Side-chain requirements of a nanobody interface with a RelE/ParE family toxin

The target is a RelE/ParE family toxin from a type II toxin-antitoxin system of the Pseudonocardiaceae. The site considered here is mostly helical, running from R12 to E34, with V5 and V7 contributed by a strand. It presents basic residues (R12, R20, K24), nonpolar ones (L15, A19, P23, A26, I33) and an acidic stretch (E27, E30, D31, E34).

Target sequence: MTYSVKVLRPARKVLEKLARAQPKHAEAIEDAIEDLAEEPRPRCGKPLTGVPGVWRIRVGGYRVCYTINDGELLVLVVTISTRDDVYQMLRRYLGQ

Starting nanobody sequence: EVQLVESGGGLVQAGGSLRLSCVASGIDLRRRVMAWYRQPPGNERDWVATILIFFTAYADSVKGRFTVSRDNAKNTLYLQMNSLEPEDTATYYCWDSREEIWGQGTLVTVSS

Backbone model:
């Protein structure tokens, strides 16, 4: 069963910045994101502690945070970051 | 063996358009991060654009004038260049991020 994948603007901006500076990192991140279409809950992924409904995978030092909607077969990539403070900002944004 | 072969370069007047092609062999472009670079005469190679899986990123100097696309059936990357100016004169290269392989380049000359 294949999920649709959408990359939200905060995550997109990170990928666009990497496209010039570190394109191998951008490719690795995008490959991992595309793989979520086939398996949104991979063994390397974890629910994000303290932010209900958000999952996290790690790719090359980056955290890719996303949500899964099984009813709509949809994965939303919300943010990509190397920093723990983006985790806190995500919690505030989602009203946690 | 991975090979990238650019074509479509040539002489064009300012304001004109060209479409460059990069035919890939030994790789599948479907999920591949690929880029266009250019090297003006006597200068270093400059980044032009990178096509990602979900988006394409462009250098500020070419935004709105250049468009990257790919044709997966032909395993070909394209660079559509519109509103060309003499400063766009360069040898244009395609580049594969995974193998870090360059094409041979195709020369674009824009005359005033």
């Amino acid at each position: 069963m294949t999920y649709s994948v959408k990359v939200l603007r905060p995550a997109r901006k990170v990928l666009e910045k990497l496209a010039r500076a570190q394109p191998k990192h951008a490719e690795a991140i995008e490959d991992a994101i595309e793989d979520l279409a086939e398996e949104p809950r991979p063994r390397c992924g974890k629910p994000l502690t303290g932010v209900p409904g958000v999952w996290r995978i790690r790719v090359g030092g980056y955290r890719v945070c996303y949500t899964i909607n099984d009813g709509e077969l949809l994965v939303l990539v919300v943010t990509i970051s190397t920093r723990d403070d983006v985790y806190q900002m995500l919690r505030r944004y989602l009203g946690q | 063996e991975v090979q990238l072969v650019e074509s479509g370069g040539g002489l064009v007047q300012a304001g004109g358009s060209l479409r460059l092609s990069c035919v890939a062999s030994g790789i599948d472009l479907r999920r591949r991060v690929m880029a266009w670079y250019r090297q003006p005469p006597g200068n270093e190679r400059d980044w032009v654009a990178t096509i990602l899986i979900f988006f394409t990123a462009y250098a500020d100097s070419v935004k709105g004038r250049f468009t990257v696309s790919r044709d997966n059936a032909k395993n070909t990357l394209y660079l559509q260049m519109n509103s060309l100016e003499p400063e766009d004169t360069a040898t244009y290269y395609c580049w594969d991020s995974r193998e870090e392989i360059w094409g041979q380049g195709t020369l674009v000359t824009v005359s005033s």

Both chains are numbered sequentially, with no antibody numbering scheme. All structures are computed, and every change in binding reflects a model's assessment of the interface, not a measurement. Each step introduces mutations into the template, the best design up to that point, and is judged against it. Mutations are always in the nanobody.

In the first step, F55Y in CDR2 is predicted to be severely damaging. The original phenylalanine rests against the target's R12 and L15, whereas the tyrosine variant cannot be placed on the target with confidence. The two side chains differ only by a hydroxyl, which may be hard to accommodate beside a nonpolar residue such as L15.

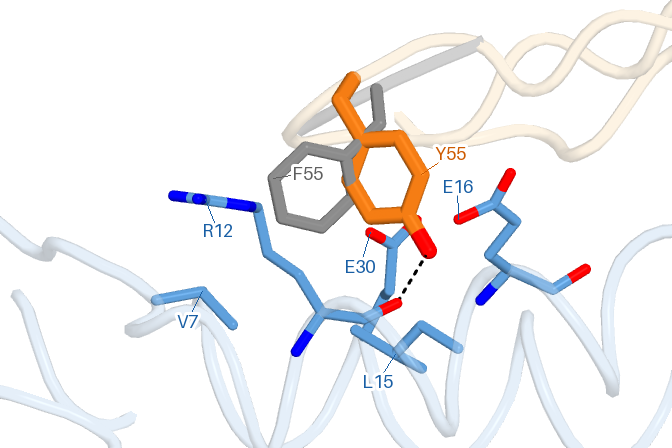
F55Y near target residues R12, L15 and E16, with the old side chain in gray, the new one in orange and the target's residues in blue. In every panel, a dashed line is a polar contact in that particular model; the text follows the consensus of the predictions, so the two can differ.

A57Y, also in CDR2, ranks far lower than the template. The alanine only grazes the target's E16 and A19, and with tyrosine the model finds no reliable binding mode. A large ring probably exceeds the space available along this helix.

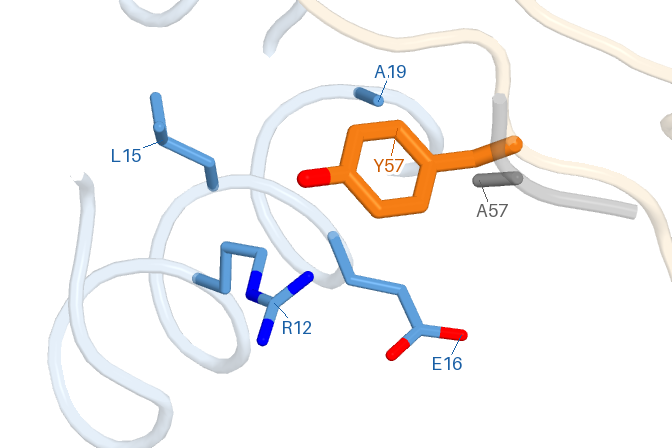
A57Y beside target residues E16 and A19.

The combination L52H+S97H+R98H underperforms in silico. In CDR2, L52 lies against the target's L15, A19 and E30, while histidine retains only E30, to which it hydrogen bonds. In CDR3, S97 touches the target's P23 and hydrogen bonds to E27, but H97 merely brushes E27. R98 forms salt bridges with the target's E27 and D31, and H98, likely uncharged, makes no lasting contact. The nanobody's W47 and T50 also lose hold of R20 and A19, respectively, although F55 gains A19 and E30. The loss cannot be assigned to any one mutation, and the starting design remains the template.

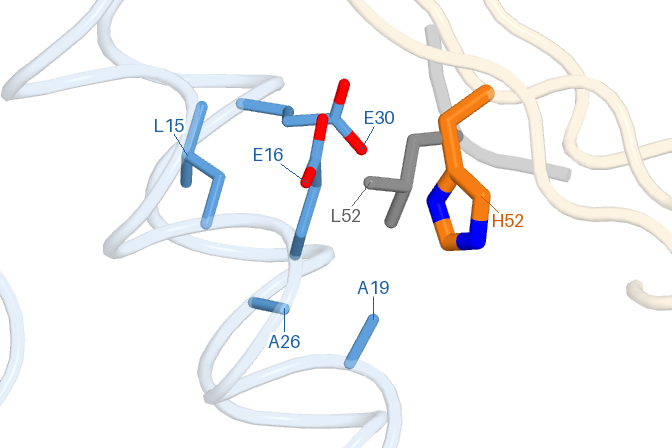
L52H with target residues L15, A19 and E30.

S97V is predicted to be advantageous and is carried forward. Valine gives up the serine's hydrogen bond to E27 but packs against the target's P23, K24 and E27 together. The proline ring and the aliphatic parts of the two charged residues plausibly suit a compact nonpolar partner. Meanwhile, R31 in the nanobody's CDR1 moves its salt bridging from the target's D31 and D35 to E34.

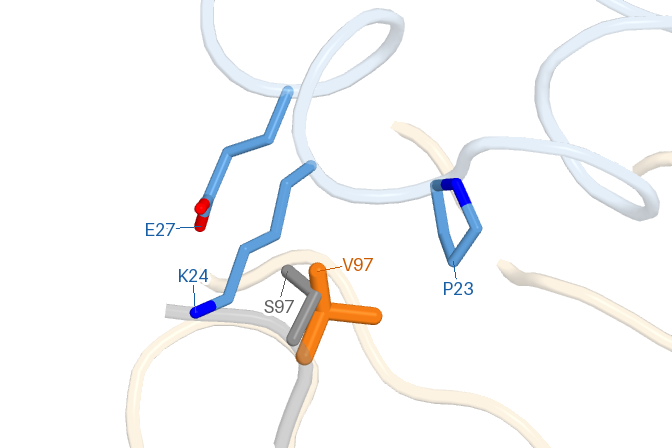
S97V with target residues P23, K24 and E27.

With V33F in CDR1, the design ranks much lower. Valine sits against the target's E27, and the phenylalanine variant yields no dependable model of the complex. The ring may be crowded by the surrounding side chains of this template, although there are no new contacts from which to judge.

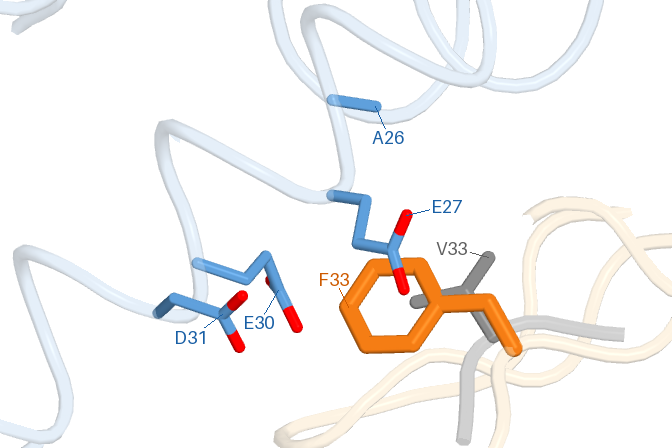
V33F near target residues A26, E27 and E30.

F54I underperforms by a wide margin in silico. F54, in CDR2, reaches the strand residues V5 and V7 as well as E30, I33 and E34 on the target's helix, and its backbone hydrogen bonds to E30. Isoleucine keeps that bond and the packing on E30 but loses the rest. The nanobody's R31 returns to D31 and D35, and I53 gains contact with D31, without making up the difference. Hydrophobicity alone thus seems insufficient where the aromatic ring spans helix and strand.

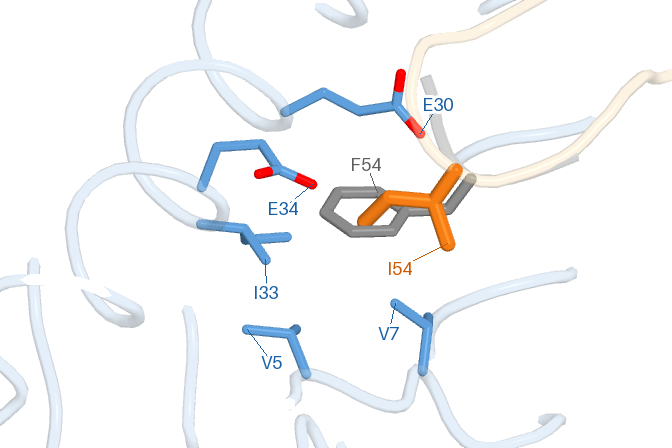
F54I with target residues V5, V7, E30, I33 and E34.

F54V is likewise predicted to be highly damaging. The broad contact made by phenylalanine gives way to a complex that cannot be modelled with confidence. Valine is shorter than isoleucine, so the result supports the inference that position 54 must reach the nonpolar patch formed by the target's V5, V7 and I33.

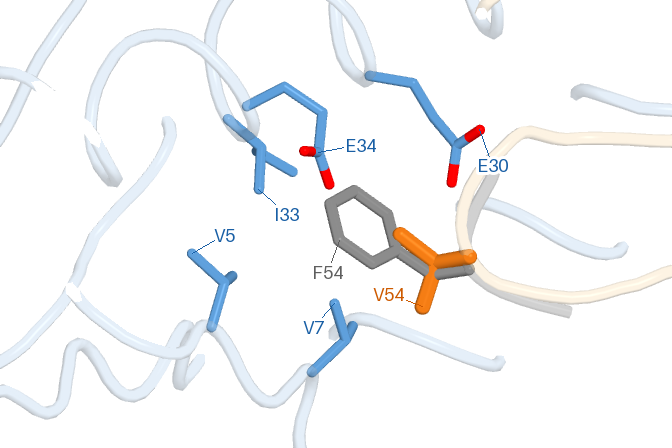
F54V with target residues V5, V7, E30, I33 and E34.

T50V in CDR2 ranks far below the template. Threonine both packs on the target's A19 and hydrogen bonds to its backbone; valine, of nearly the same shape, preserves only the packing. The nanobody's R31 again shifts from E34 to D31 and D35. A polar group appears to be preferred at position 50, though the lost bond may not account for so large a drop.

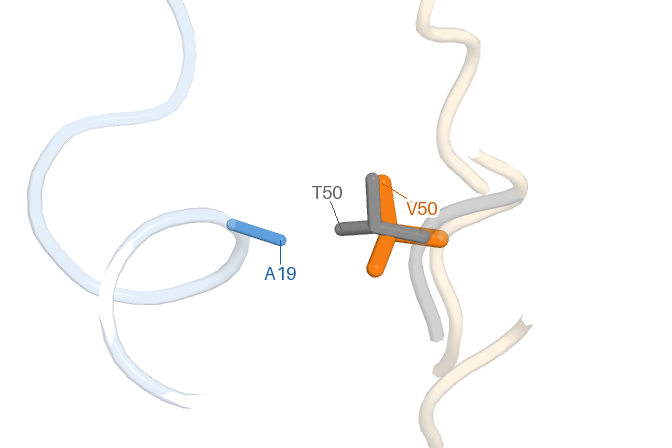
T50V beside target residue A19.

E100Q in CDR3 is predicted to be tolerated, with no clear gain, and the template keeps its glutamate. E100 packs against the target's K24 and forms a salt bridge with it, while glutamine maintains the packing without the charge. This ion pair apparently contributes little, as is common when such pairs are exposed to solvent.

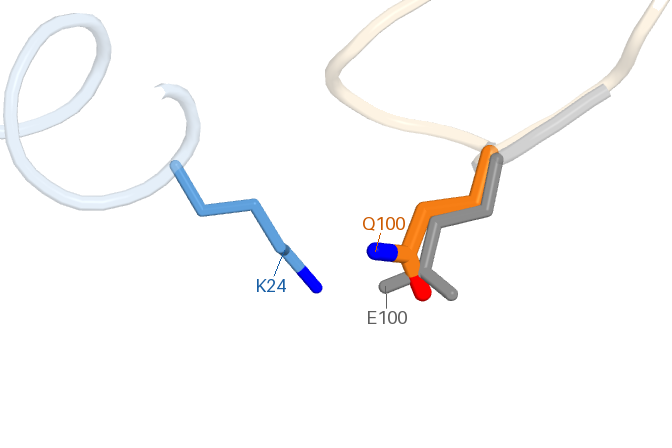
E100Q beside target residue K24.

A57V ranks about level with the template and is not adopted. Alanine here touches the target's E16, and valine extends the contact to A19. Elsewhere in the nanobody, I53 loses E34 and R31 trades E34 for D31 and D35. Taken with the tyrosine result, this suggests that position 57 has room for a small branched side chain but gains little from it.

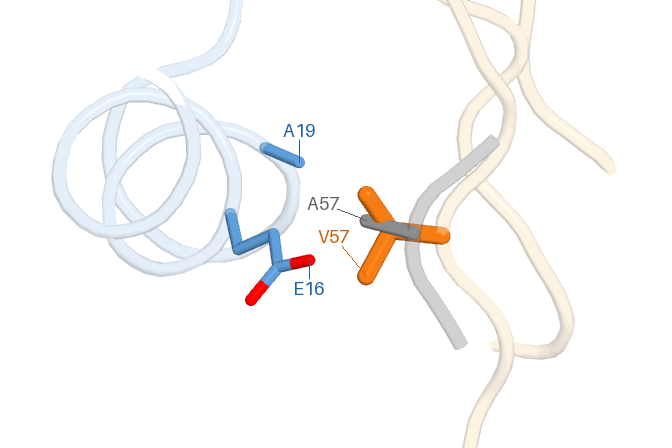
A57V beside target residues E16 and A19.

For V97Y, the prediction is heavily damaging. Valine fits against the target's P23, K24 and E27, but no credible arrangement of the two proteins emerges with tyrosine. CDR3 may approach the helix too closely here to hold a bulky ring comfortably.

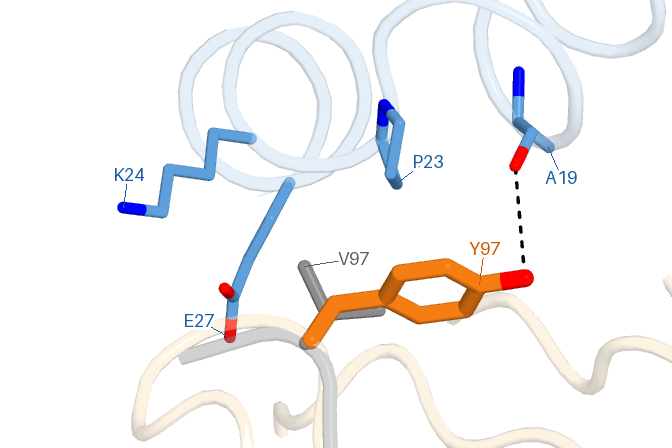
V97Y with target residues P23, K24 and E27.

L52G outperforms the template in silico and replaces it. Leucine packs on the target's A19 and E30, whereas glycine hardly reaches E30. The nanobody's T50 also loses its hydrogen bond to A19, which is therefore not indispensable, and R31 moves from E34 to D31 and D35. The contacts offer no clear explanation for the gain. Removing the side chain may relieve crowding or let CDR2 settle more easily.

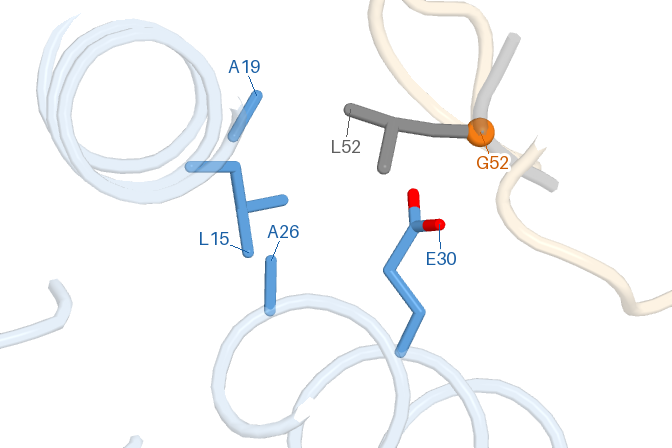
L52G with target residues L15, A19, A26 and E30.

R31N+V97Y+R98N ranks far lower than this new template. The nanobody's R31 has salt bridges to the target's D31 and D35, a hydrogen bond to the D31 backbone and packing on E34; asparagine manages only hydrogen bonding to D31. N98 touches K24 and E27 but lacks the arginine's salt bridges to E27 and D31. Y97 keeps P23 but not K24, and the nanobody's T50 and E100 lose their partners. Removing positive charge opposite an acidic surface is plausibly costly, but V97Y is already damaging alone, so the role of the arginines is not isolated.

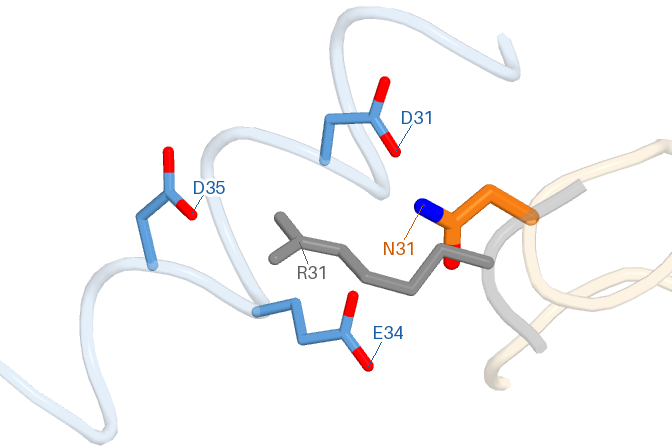
R31N facing target residues D31, E34 and D35.

Another combination, R31W+V97T+E100K, is predicted to be strongly damaging. Tryptophan retains the packing on the target's E34 but none of the arginine's polar interactions. T97 holds P23 while losing K24, and K100, now of the same charge as the target's K24, loses the glutamate's packing and salt bridge. Lost attraction at 31 and repulsion at 100 are both reasonable causes, and this step cannot separate them.

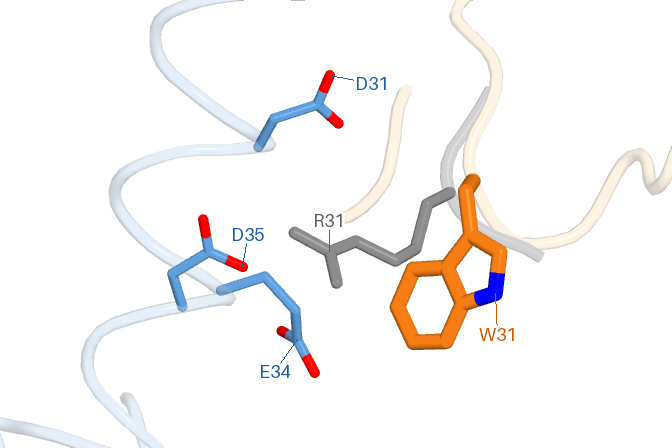
R31W facing target residues D31, E34 and D35.

V33F+I53K+V97N ranks higher and becomes the template. Where V33 contacts only the target's E27, F33 spreads over A19, P23, A26 and E27. K53, in CDR2, keeps the isoleucine's backbone hydrogen bond to E30 and its packing on E30 and E34, and adds salt bridges to the target's D31 and E34. The nanobody's R31 leaves D31 and D35 to pair with E34. N97 still packs on P23, and in place of the valine's packing on K24 it hydrogen bonds to the P23 backbone, to E27 and, through its own backbone, to K24. No single mutation can take the credit. V33F was very damaging alone, so its effect evidently depends on context; the space vacated by L52G or the accompanying mutations may now admit the ring.

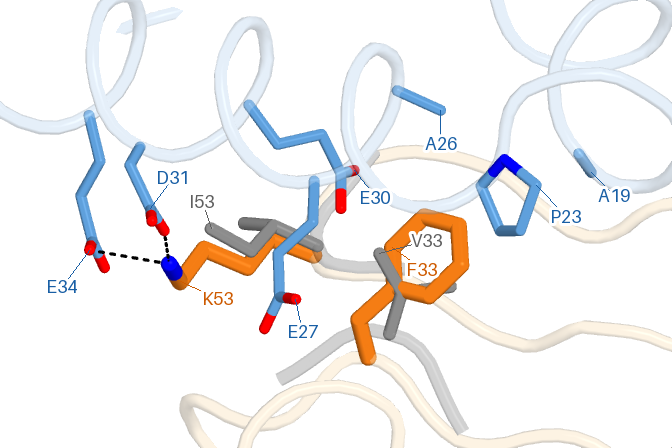
V33F and I53K with target residues A19, P23, A26, E27, E30, D31 and E34.

N97G is predicted to be tolerated, ranking about the same, and asparagine stays. Glycine preserves the backbone hydrogen bond to the target's K24 but drops the other interactions with P23 and E27. Neighbors in the nanobody adjust: W95 packs on P23, W47 reaches A19, and R98 exchanges its salt bridge to E27 for a backbone hydrogen bond. The asparagine side chain therefore seems dispensable in this setting, perhaps because these contacts compensate.

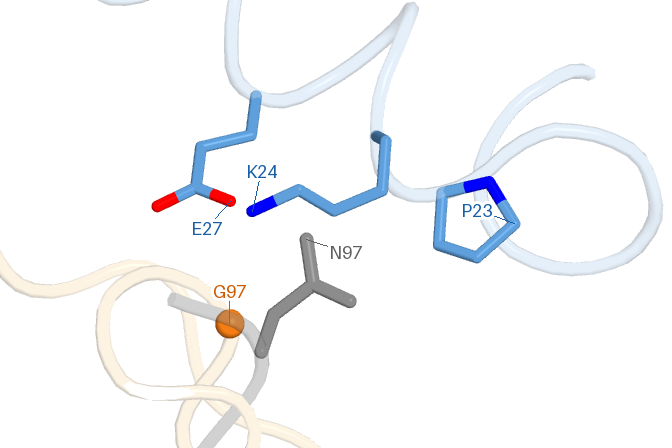
N97G with target residues P23, K24 and E27.

The best design overall is thus the one produced by V33F+I53K+V97N. It differs from the start by V33F+L52G+I53K+S97N, ranks far higher, and has a confidently predicted interface.

Final nanobody sequence: EVQLVESGGGLVQAGGSLRLSCVASGIDLRRRFMAWYRQPPGNERDWVATIGKFFTAYADSVKGRFTVSRDNAKNTLYLQMNSLEPEDTATYYCWDNREEIWGQGTLVTVSS

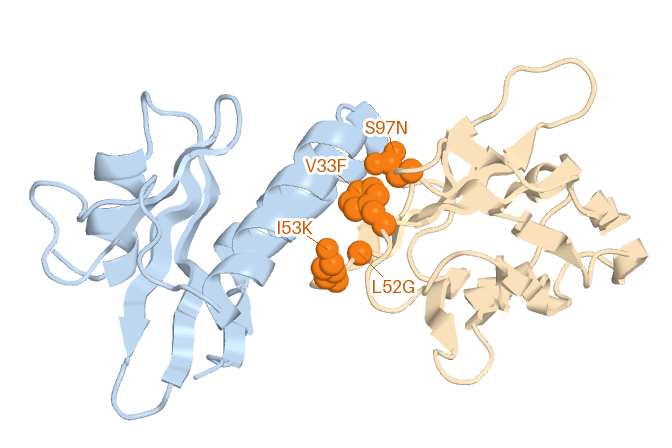
The final complex, with the target in pale blue, the nanobody in pale orange and the side chains that differ from the start as orange spheres.

For this target, the predictions favor a binder anchored by phenylalanines in CDR2, with F54 across the target's V5, V7 and I33, and F55 against L15 and A19. They prefer threonine at 50, glycine over leucine at 52, and a small residue at 57. Phenylalanine at 33 covers the target's surface from A19 to E27, but is supported only alongside G52, K53 and N97. The favored design meets the acidic E27, D31 and E34 with R31, K53 and R98, although none of these charges is tested alone. Position 97 suits a compact side chain, polar or nonpolar, or none at all, and position 100 accepts glutamate or glutamine opposite the target's K24. The predictions argue against shorter aliphatic residues at 54, tyrosine at 55, 57 or 97, valine at 50, and combinations that strip positive charge from the side facing the acidic stretch.